# Designing a minibinder against procollagen-lysine,2-oxoglutarate 5-dioxygenase 1

Target sequence: GKTPVVWILPLWLRDNLLVLTVATKETEGFRRFKRSAQFFNYKIQALGLGEDWNVEKGTSAGGGQKVRLLKKALEKHADKEDLVILFTDSYDVLFASGPRELLKKFRQARSQVVFSAEELIYPDRRLEAKYPVVSDGKRFLGSGGFIGYAPNLSKLVAEWEGQDSDSDQLFYTKIFLDPEKREQINITLDHRCRIFQNLDGALGLPE

Starting 71-residue binder: MKVKRRYRFYYGGKRVDVAVYEDDDIVLRVYDENDKELFRLYFKGTYLMVDRDGSDLIFDILEEALMRIKE

Structure prediction before any mutation:
């Protein structure tokens, strides 16, 4: 008889992708995100469970908390040169394919950090003229999802000195728009939605 | 472009037709009870971000469609 074939998941796949998200409580959106992740065989780590949003001063809606939490989480991963980290919002995100397809698309981008791209500039319209012109696709950085090698993401978030209430998207945008920092960290945008897709670009209406 | 697989299901009285193309593009078409197309979705990404305002139906339909594609 033949030796049994054992399908061993390559160790580098198990140890080479870490999916991080921020959720401070169990919402319906977060439960849906977790179901989607489980269905497509992603292991996720939620940051921020149990944190208060400074209840005495009302709810902080700023994305800066996400940067602080990511910065803290990356402390133990900063020199793991082969580790790929996917960082996403949690409450309005679904997966559409598994980790192998994700990593394949990321590697095909041939950059160390890839951010989602958006059709509309936000939050500071005055920065529009600083963006490189693109011939096709979405032009502007979105912070709702990005993927990169751990050392590069660690360098990126090391520049964070803001408050939890400050805009995460503006922080990442300003770094992207600095040509020297963009090159040093090696950041590109997912202009053609090969990895990240916002439904605004996916929705069609019949006429 | 060639359709690789097709699926049909119903959600809340609406008919959902799913076409998965050779290049892994996916198109969902959603119809009301009178077969009028209400909207369609086009995607290819590893994950999707959705404008959550008024989007619970779209999320529910998309989640169901993605699960059926993997059956």
């Amino acid at each position: 008889g033949k030796t049994p074939v054992v399908w061993i998941l390559p160790l580098w796949l198990r140890d080479n992708l870490l999916v991080l998200t921020v959720a401070t409580k169990e919402t319906e959106g977060f439960r849906r995100f977790k179901r989607s992740a489980q269905f497509f065989n992603y292991k996720i780590q939620a940051l921020g469970l149990g944190e208060d949003w400074n209840v005495e001063k009302g709810t902080s809606a700023g994305g800066g908390q996400k940067v602080r939490l990511l910065k803290k989480a990356l402390e133990k991963h900063a020199d793991k040169e082969d580790l790929v980290i996917l960082f996403t919002d949690s409450y309005d995100v679904l997966f559409a394919s598994g980790p192998r397809e994700l990593l394949k698309k990321f590697r095909q981008a041939r950059s160390q950090v890839v951010f989602s791209a958006e059709e509309l500039i936000y939050p500071d319209r005055r920065l529009e003229a600083k963006y490189p012109v693109v011939s096709d696709g979405k032009r502007f950085l979105g912070s709702g999802g990005f993927i990169g090698y751990a050392p590069n993401l660690s360098k990126l978030v090391a520049e964070w000195e803001g408050q939890d209430s400050d805009s995460d998207q503006l922080f990442y945008t300003k770094i992207f728009l600095d040509p020297e920092k963009r090159e040093q960290i090696n950041i590109t945008l997912d202009h053609r939605c090969r990895i990240f897709q916002n439904l605004d670009g996916a929705l069609g209406l019949p006429e | 472009m060639k359709v690789k697989r097709r699926y049909r299901f119903y959600y809340g009285g609406k008919r959902v037709d799913v076409a998965v193309y050779e290049d892994d593009d996916i198109v969902l078409r959603v119809y009301d009870e009178n077969d009028k197309e209400l909207f369609r979705l086009y995607f290819k990404g590893t994950y999707l971000m959705v404008d959550r305002d008024g989007s619970d139906l779209i999320f529910d339909i998309l989640e169901e469609a993605l699960m059926r594609i993997k059956e």

The site includes two target strands, around Leu94 and Gln197, a loop running through Leu203, and a helix bearing Arg32 and Phe39. The binder meets them with its own strands, loops and helix. All structures and outcomes here come from computer prediction, and none is measured.

Each step mutates the reference, the best design so far, and is compared with it. Mutations always belong to the binder.

## The binder's loops and helix

Step 1. What does p.Glu37Asp/p.Gly45Ser/p.Val50Thr do?

Result: Predicted binding is weaker. In the reference, Glu37 touches target Pro206, Gly45 grazes target Ser97, and Val50 rests against target Leu199. The variant cannot be placed reliably, so contacts do not explain the loss.

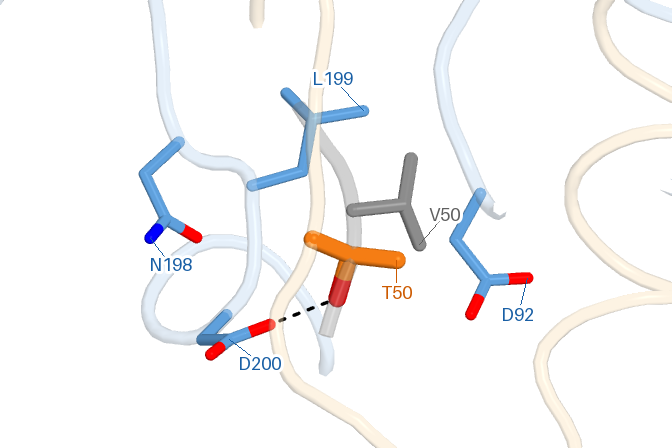
Close-up of p.Val50Thr near target Asp92 and Leu199, with the old side chain gray, the new one orange and target residues blue. Dashes in these pictures mark polar contacts in a single prediction; only those that persist from model to model count as bonds in the text.

Step 2. How does p.Val50Ile/p.Asp60Asn fare?

Result: Predicted affinity is higher, making this the reference. Position 50 trades its backbone bond with target Asp92 for bonds with Gln197 and Leu199, and the larger isoleucine reaches target Phe196 and Asn198. Asn60 hydrogen-bonds to target Arg32, replacing a salt bridge. Added burial may help, but neither mutation is isolated.

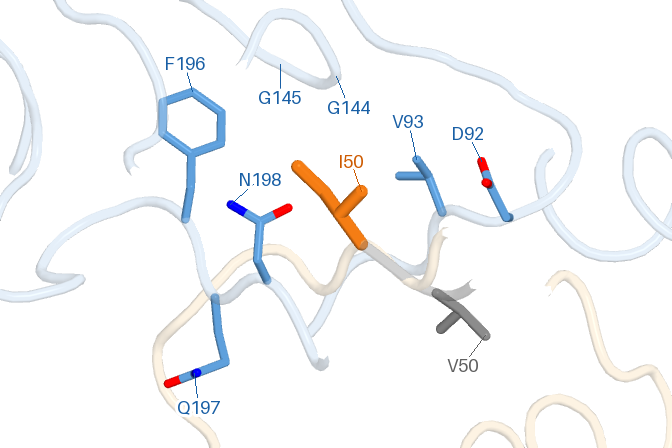
p.Val50Ile near target Phe196 and Asn198, with the old binder overlaid on the new pose.

Step 3. What follows from p.Glu37Asp/p.Phe59Pro?

Result: Predicted binding is about the same, and the reference stays. Asp37 still touches target Pro206. In the helix, Pro59 keeps target Arg32 but loses phenylalanine's contacts with Asp92, Val93, Leu94 and Leu199, suggesting the ring is dispensable.

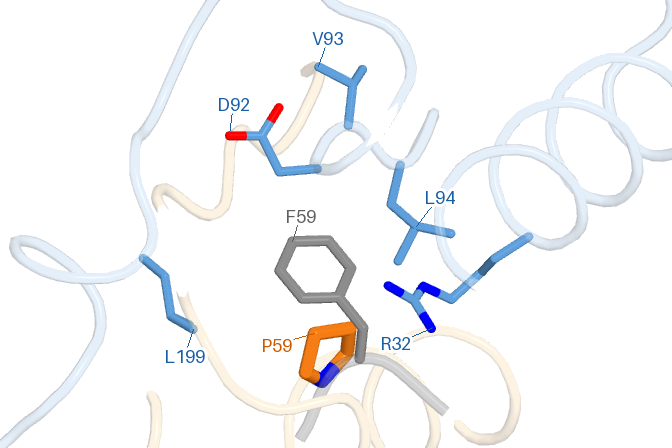
p.Phe59Pro beside target Arg32, Asp92 and Leu94.

Step 4. What happens with p.Met49Ile/p.Asp56Lys?

Result: Predicted affinity is far lower, and no dependable pose emerges. The reference's Met49 lies against target Leu94, Gln197 and Leu199, while Asp56 forms a salt bridge with target Arg32. Lysine could repel that arginine, and branched isoleucine may fit poorly.

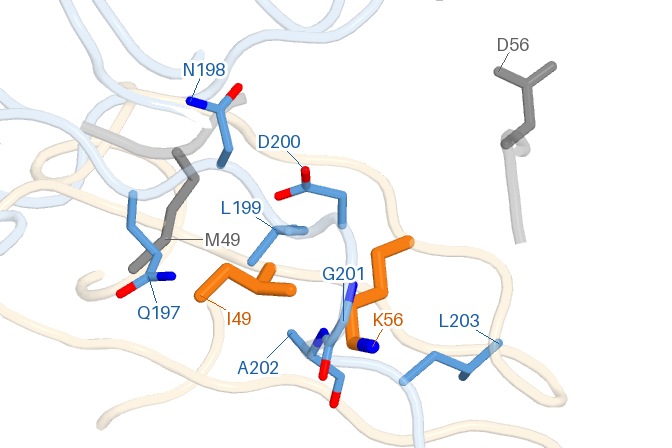
p.Met49Ile/p.Asp56Lys overlaid on the earlier pose, with target Gln197, Leu199 and Leu203.

## The binder strand at positions 47 to 49

Step 5. How does p.Leu48Ala/p.Leu66Tyr compare?

Result: The model predicts weaker binding. Leu48 fills a largely hydrophobic pocket of target Leu86, Thr88, Val93, Phe95 and Phe196. Alanine keeps the backbone bonds but reaches only Phe196, while Tyr66 retains the helix's contact with target Ala96. An underfilled pocket is the likelier cause.

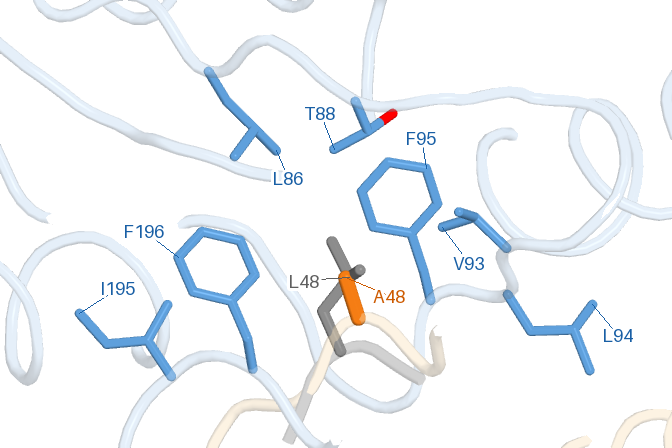
p.Leu48Ala among target Leu86, Val93, Phe95 and Phe196.

Step 6. What about p.Glu37Leu/p.Leu48Ile/p.Asp56Tyr?

Result: Predicted affinity drops. Ile48 loses the pocket and its backbone bonds to target Ile195 and Gln197, hinting that shape matters as well as hydrophobicity. However, Leu37 also leaves target Pro206 and Tyr56 gives up the Arg32 salt bridge.

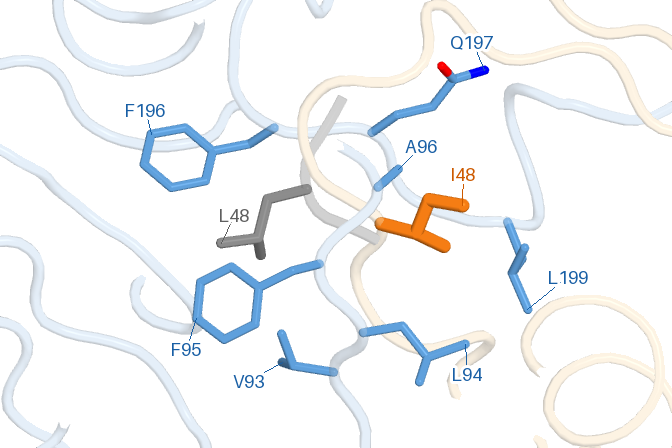
p.Leu48Ile near target Val93, Leu94 and Gln197.

Step 7. What is the effect of p.Leu41Val/p.Leu48Glu?

Result: Predicted binding is much weaker, with no trustworthy placement. Glutamate would bring a charge into the pocket Leu48 occupies, a plausible penalty. Shortening Leu41, on the neighboring strand, may also cost its contact with target Leu203.

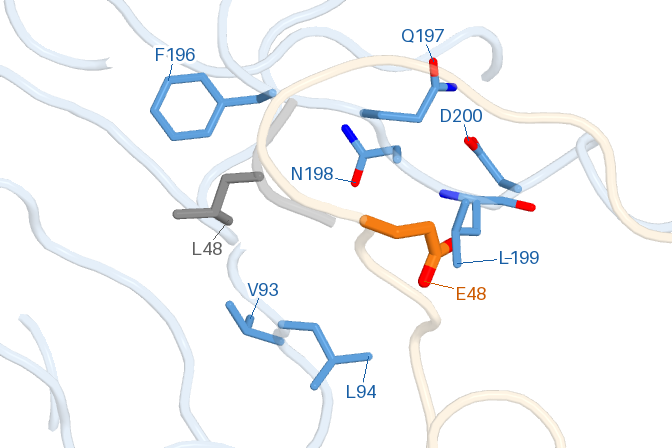
p.Leu48Glu overlaid on the earlier pose, with target Val93, Leu94 and Phe196.

Step 8. How does p.Thr46Asp/p.Tyr47Val turn out?

Result: Predicted affinity rises, and both mutations carry forward. Thr46 only brushes the target, whereas Asp46 forms a salt bridge with target Lys105 and hydrogen bonds with Ser97, Ala96 and Ile195, despite nearby Glu101. Tyr47 lies by target Cys193 and Arg194; Val47 instead meets Phe95 and Phe196 and bonds to the backbone of Ile195 and Gln197. The strand appears to shift, with Val47 taking over from Leu48. Either mutation could drive the gain.

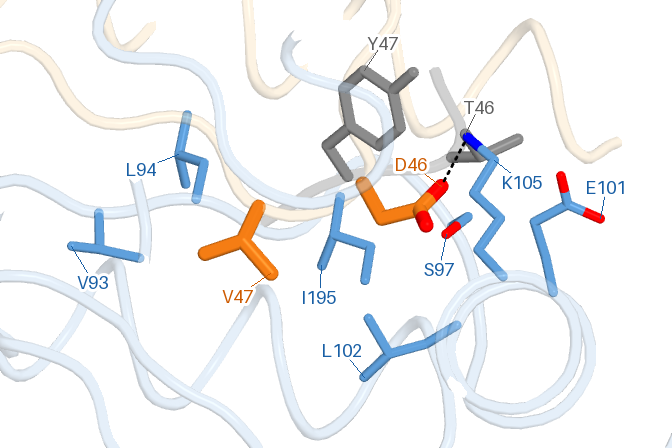
p.Thr46Asp/p.Tyr47Val near target Ser97, Lys105 and Ile195, with the old binder overlaid on the new pose.

## The target's charged patches

Step 9. What does p.Arg52Ile/p.Glu63Tyr do?

Result: Predicted affinity falls sharply, and the pose is uncertain. In the reference, loop residue Arg52 contacts target Asp200 and helix residue Glu63 pairs with target Arg35. Removing two charges that complement the target may explain the fall.

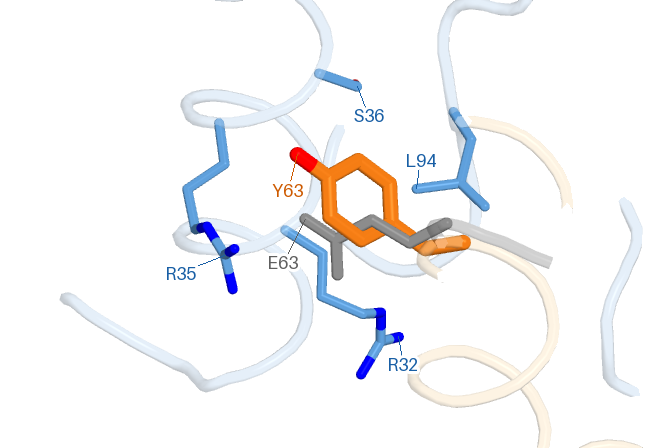
p.Glu63Tyr beside target Arg32, Arg35 and Leu94.

Step 10. How does p.Ile50Asp/p.Arg52Pro fare?

Result: Binding is predicted to be far weaker. The binder shifts, and Asp50 loses isoleucine's contacts with target Asp92 and Leu199. Pro52 touches Leu199 but lacks arginine's backbone bond to target Asp200. Charge repulsion and a stiffened loop are both plausible causes.

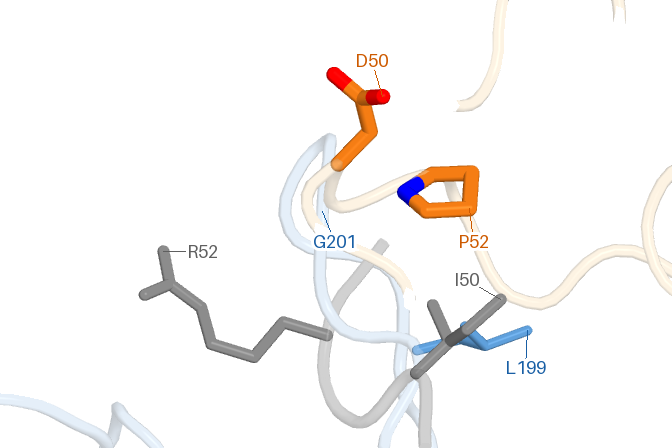
p.Ile50Asp/p.Arg52Pro near target Leu199 and Gly201, with the old binder overlaid on the new pose.

Step 11. What comes of p.Ile50Thr/p.Lys70Met?

Result: Predicted affinity is essentially unchanged, so neither is kept. Thr50 preserves the backbone bond to target Asp92 and swaps Leu199 contact for a hydrogen bond to Asp200. Met70, like lysine, leans on target Phe39 and Phe40. Threonine seems tolerable here, so it may not explain step 1.

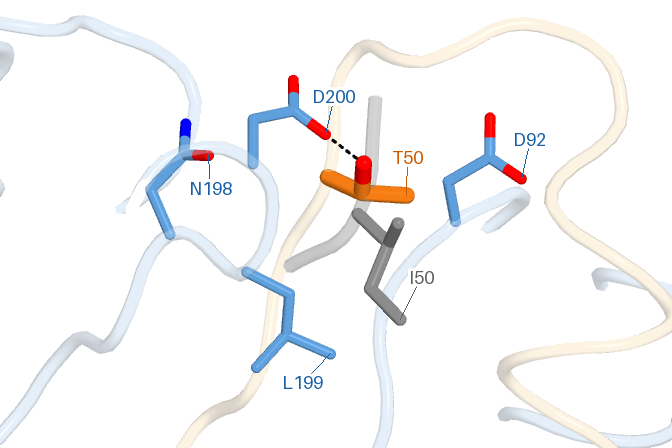
p.Ile50Thr beside target Asp92, Leu199 and Asp200.

Step 12. What happens with p.Met49Glu/p.Ile50Val?

Result: Predicted binding weakens. Glu49 keeps its backbone bonds but loses methionine's contacts with target Gly144 and Phe196, and sits near target Asp89 and Glu118, which probably repel it. The smaller Val50 also loses target Leu199.

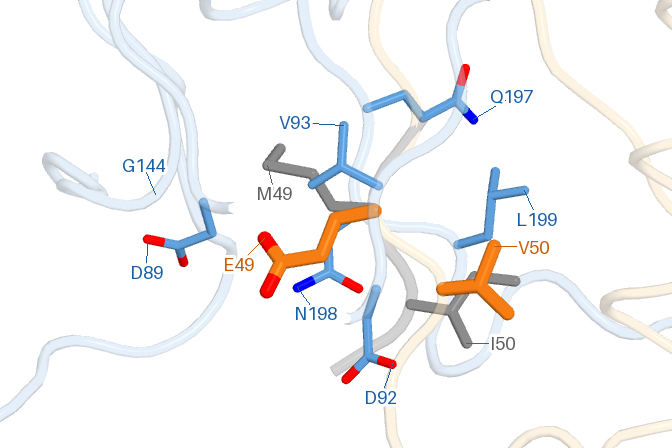
p.Met49Glu/p.Ile50Val near target Asp89, Asp92 and Leu199.

## The binder's helix and adjoining segments

Step 13. How does p.Gly54Met/p.Phe59Lys compare?

Result: Predicted binding is stronger, and this becomes the reference. Lys59 gives up phenylalanine's contact with target Leu94 but forms a salt bridge with Asp92, although target Arg32 is close. Met54 grazes target Leu199, where glycine has no lasting contact. The new charge pair may contribute, though it is not tested alone.

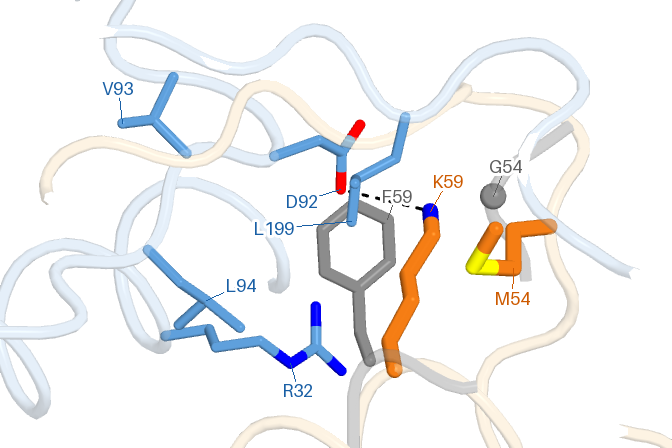
p.Gly54Met/p.Phe59Lys near target Arg32, Asp92 and Leu199.

Step 14. What follows from p.Glu37Met/p.Ile58Trp?

Result: Predicted affinity holds about level, and the reference stays. Position 37 loses target Pro206 and position 58 loses target Leu203. The binder's Met54 now reaches Leu203, perhaps compensating.

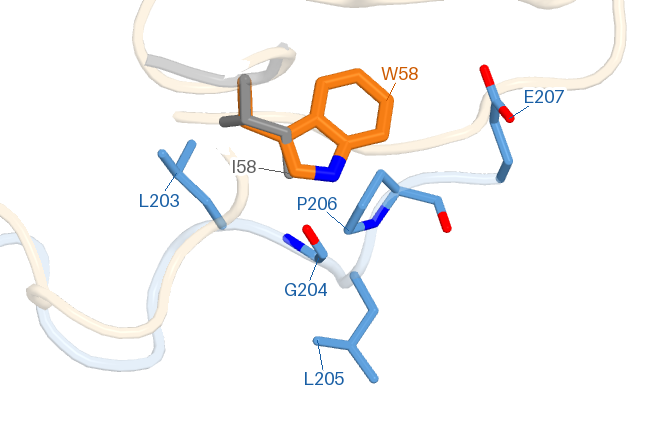
p.Ile58Trp with target Leu203, Leu205 and Pro206.

Step 15. What is the effect of p.Tyr7Lys/p.Met49Gln/p.Met67Lys?

Result: Predicted affinity is higher, and all three join the reference. Gln49 loses target Gly144 but retains Asn198 contact and backbone bonds to Gln197 and Leu199. Unlike glutamate, it brings no charge to this acidic region. Lys67 touches target Phe39 as methionine does, and position 7 remains off the interface. These contacts do not clearly explain the gain.

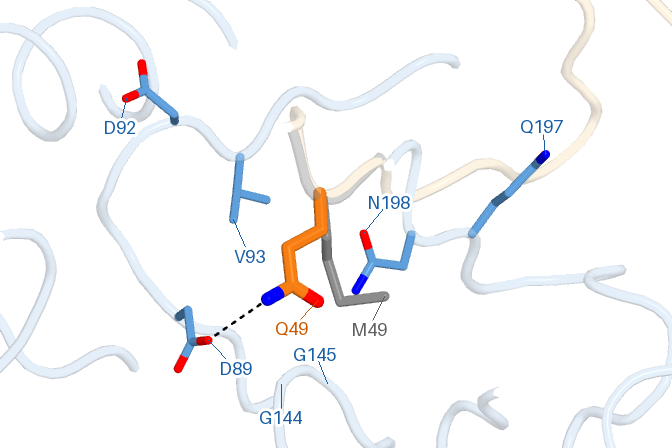
p.Met49Gln near target Asp89, Gly144 and Asn198.

Step 16. How does p.Leu38Tyr/p.Ile50Glu turn out?

Result: Predicted binding is far weaker, and the model settles on no reliable pose. In the reference, Leu38 only skims target Leu205 and Pro206, while Ile50 sits against target Asp92 and Leu94. As in step 10, an acid beside Asp92 is suspect, though Tyr38 may contribute.

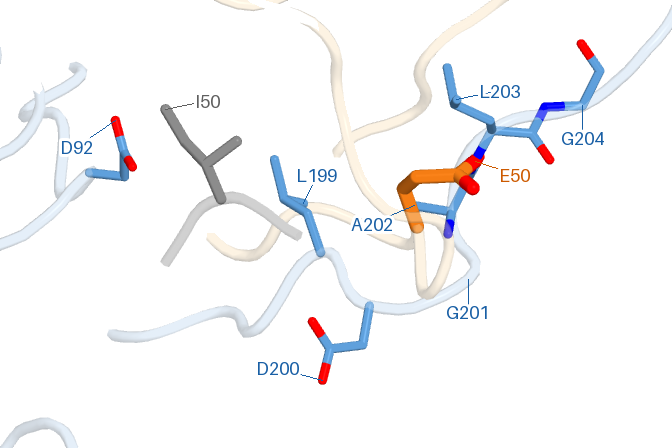
p.Ile50Glu overlaid on the earlier pose, with target Asp92, Leu199 and Asp200.

## What the target wants

The best design comes from step 15 and combines the mutations of steps 2, 8, 13 and 15. Its interface is confidently modelled, and its predicted binding is far stronger than the starting design's.

Its sequence: MKVKRRKRFYYGGKRVDVAVYEDDDIVLRVYDENDKELFRLYFKGDVLQIDRDMSDLIKNILEEALKRIKE

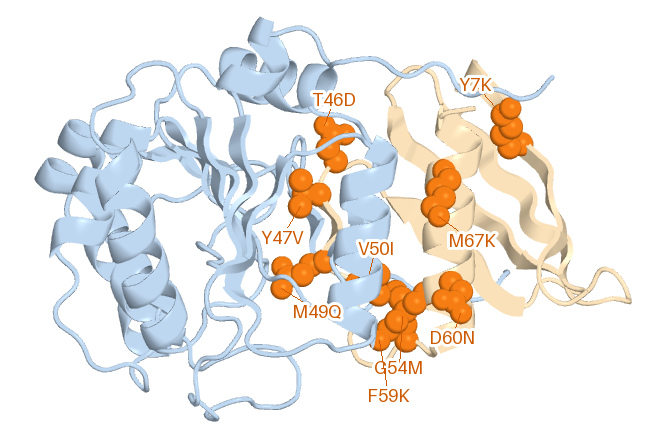
The final complex, with the target pale blue, the binder pale orange and side chains that differ from the start as orange spheres.

The predictions favor backbone pairing between binder residues 46 to 50 and the target segments around Leu94 and Gln197. A hydrophobic side chain should face target Phe95 and Phe196: Val47 in the best design, Leu48 in an earlier one. Positions 49 and 50 do best uncharged, as glutamine and isoleucine.

Around this core, the favored design pairs Asp46 with target Lys105, Lys59 with target Asp92, and Glu63 with target Arg32 and Arg35. Binder Phe39, Leu41 and Met54 cover target Leu203, while the long side chains of Lys67 and Lys70 rest on target Phe39.

The predictions disfavor acids at positions 49 and 50, and shrinking or charging the residue in the hydrophobic pocket. Variants that replace Arg52, Asp56 or Glu63 also fare worse. Since every step combines mutations, these preferences remain inferences.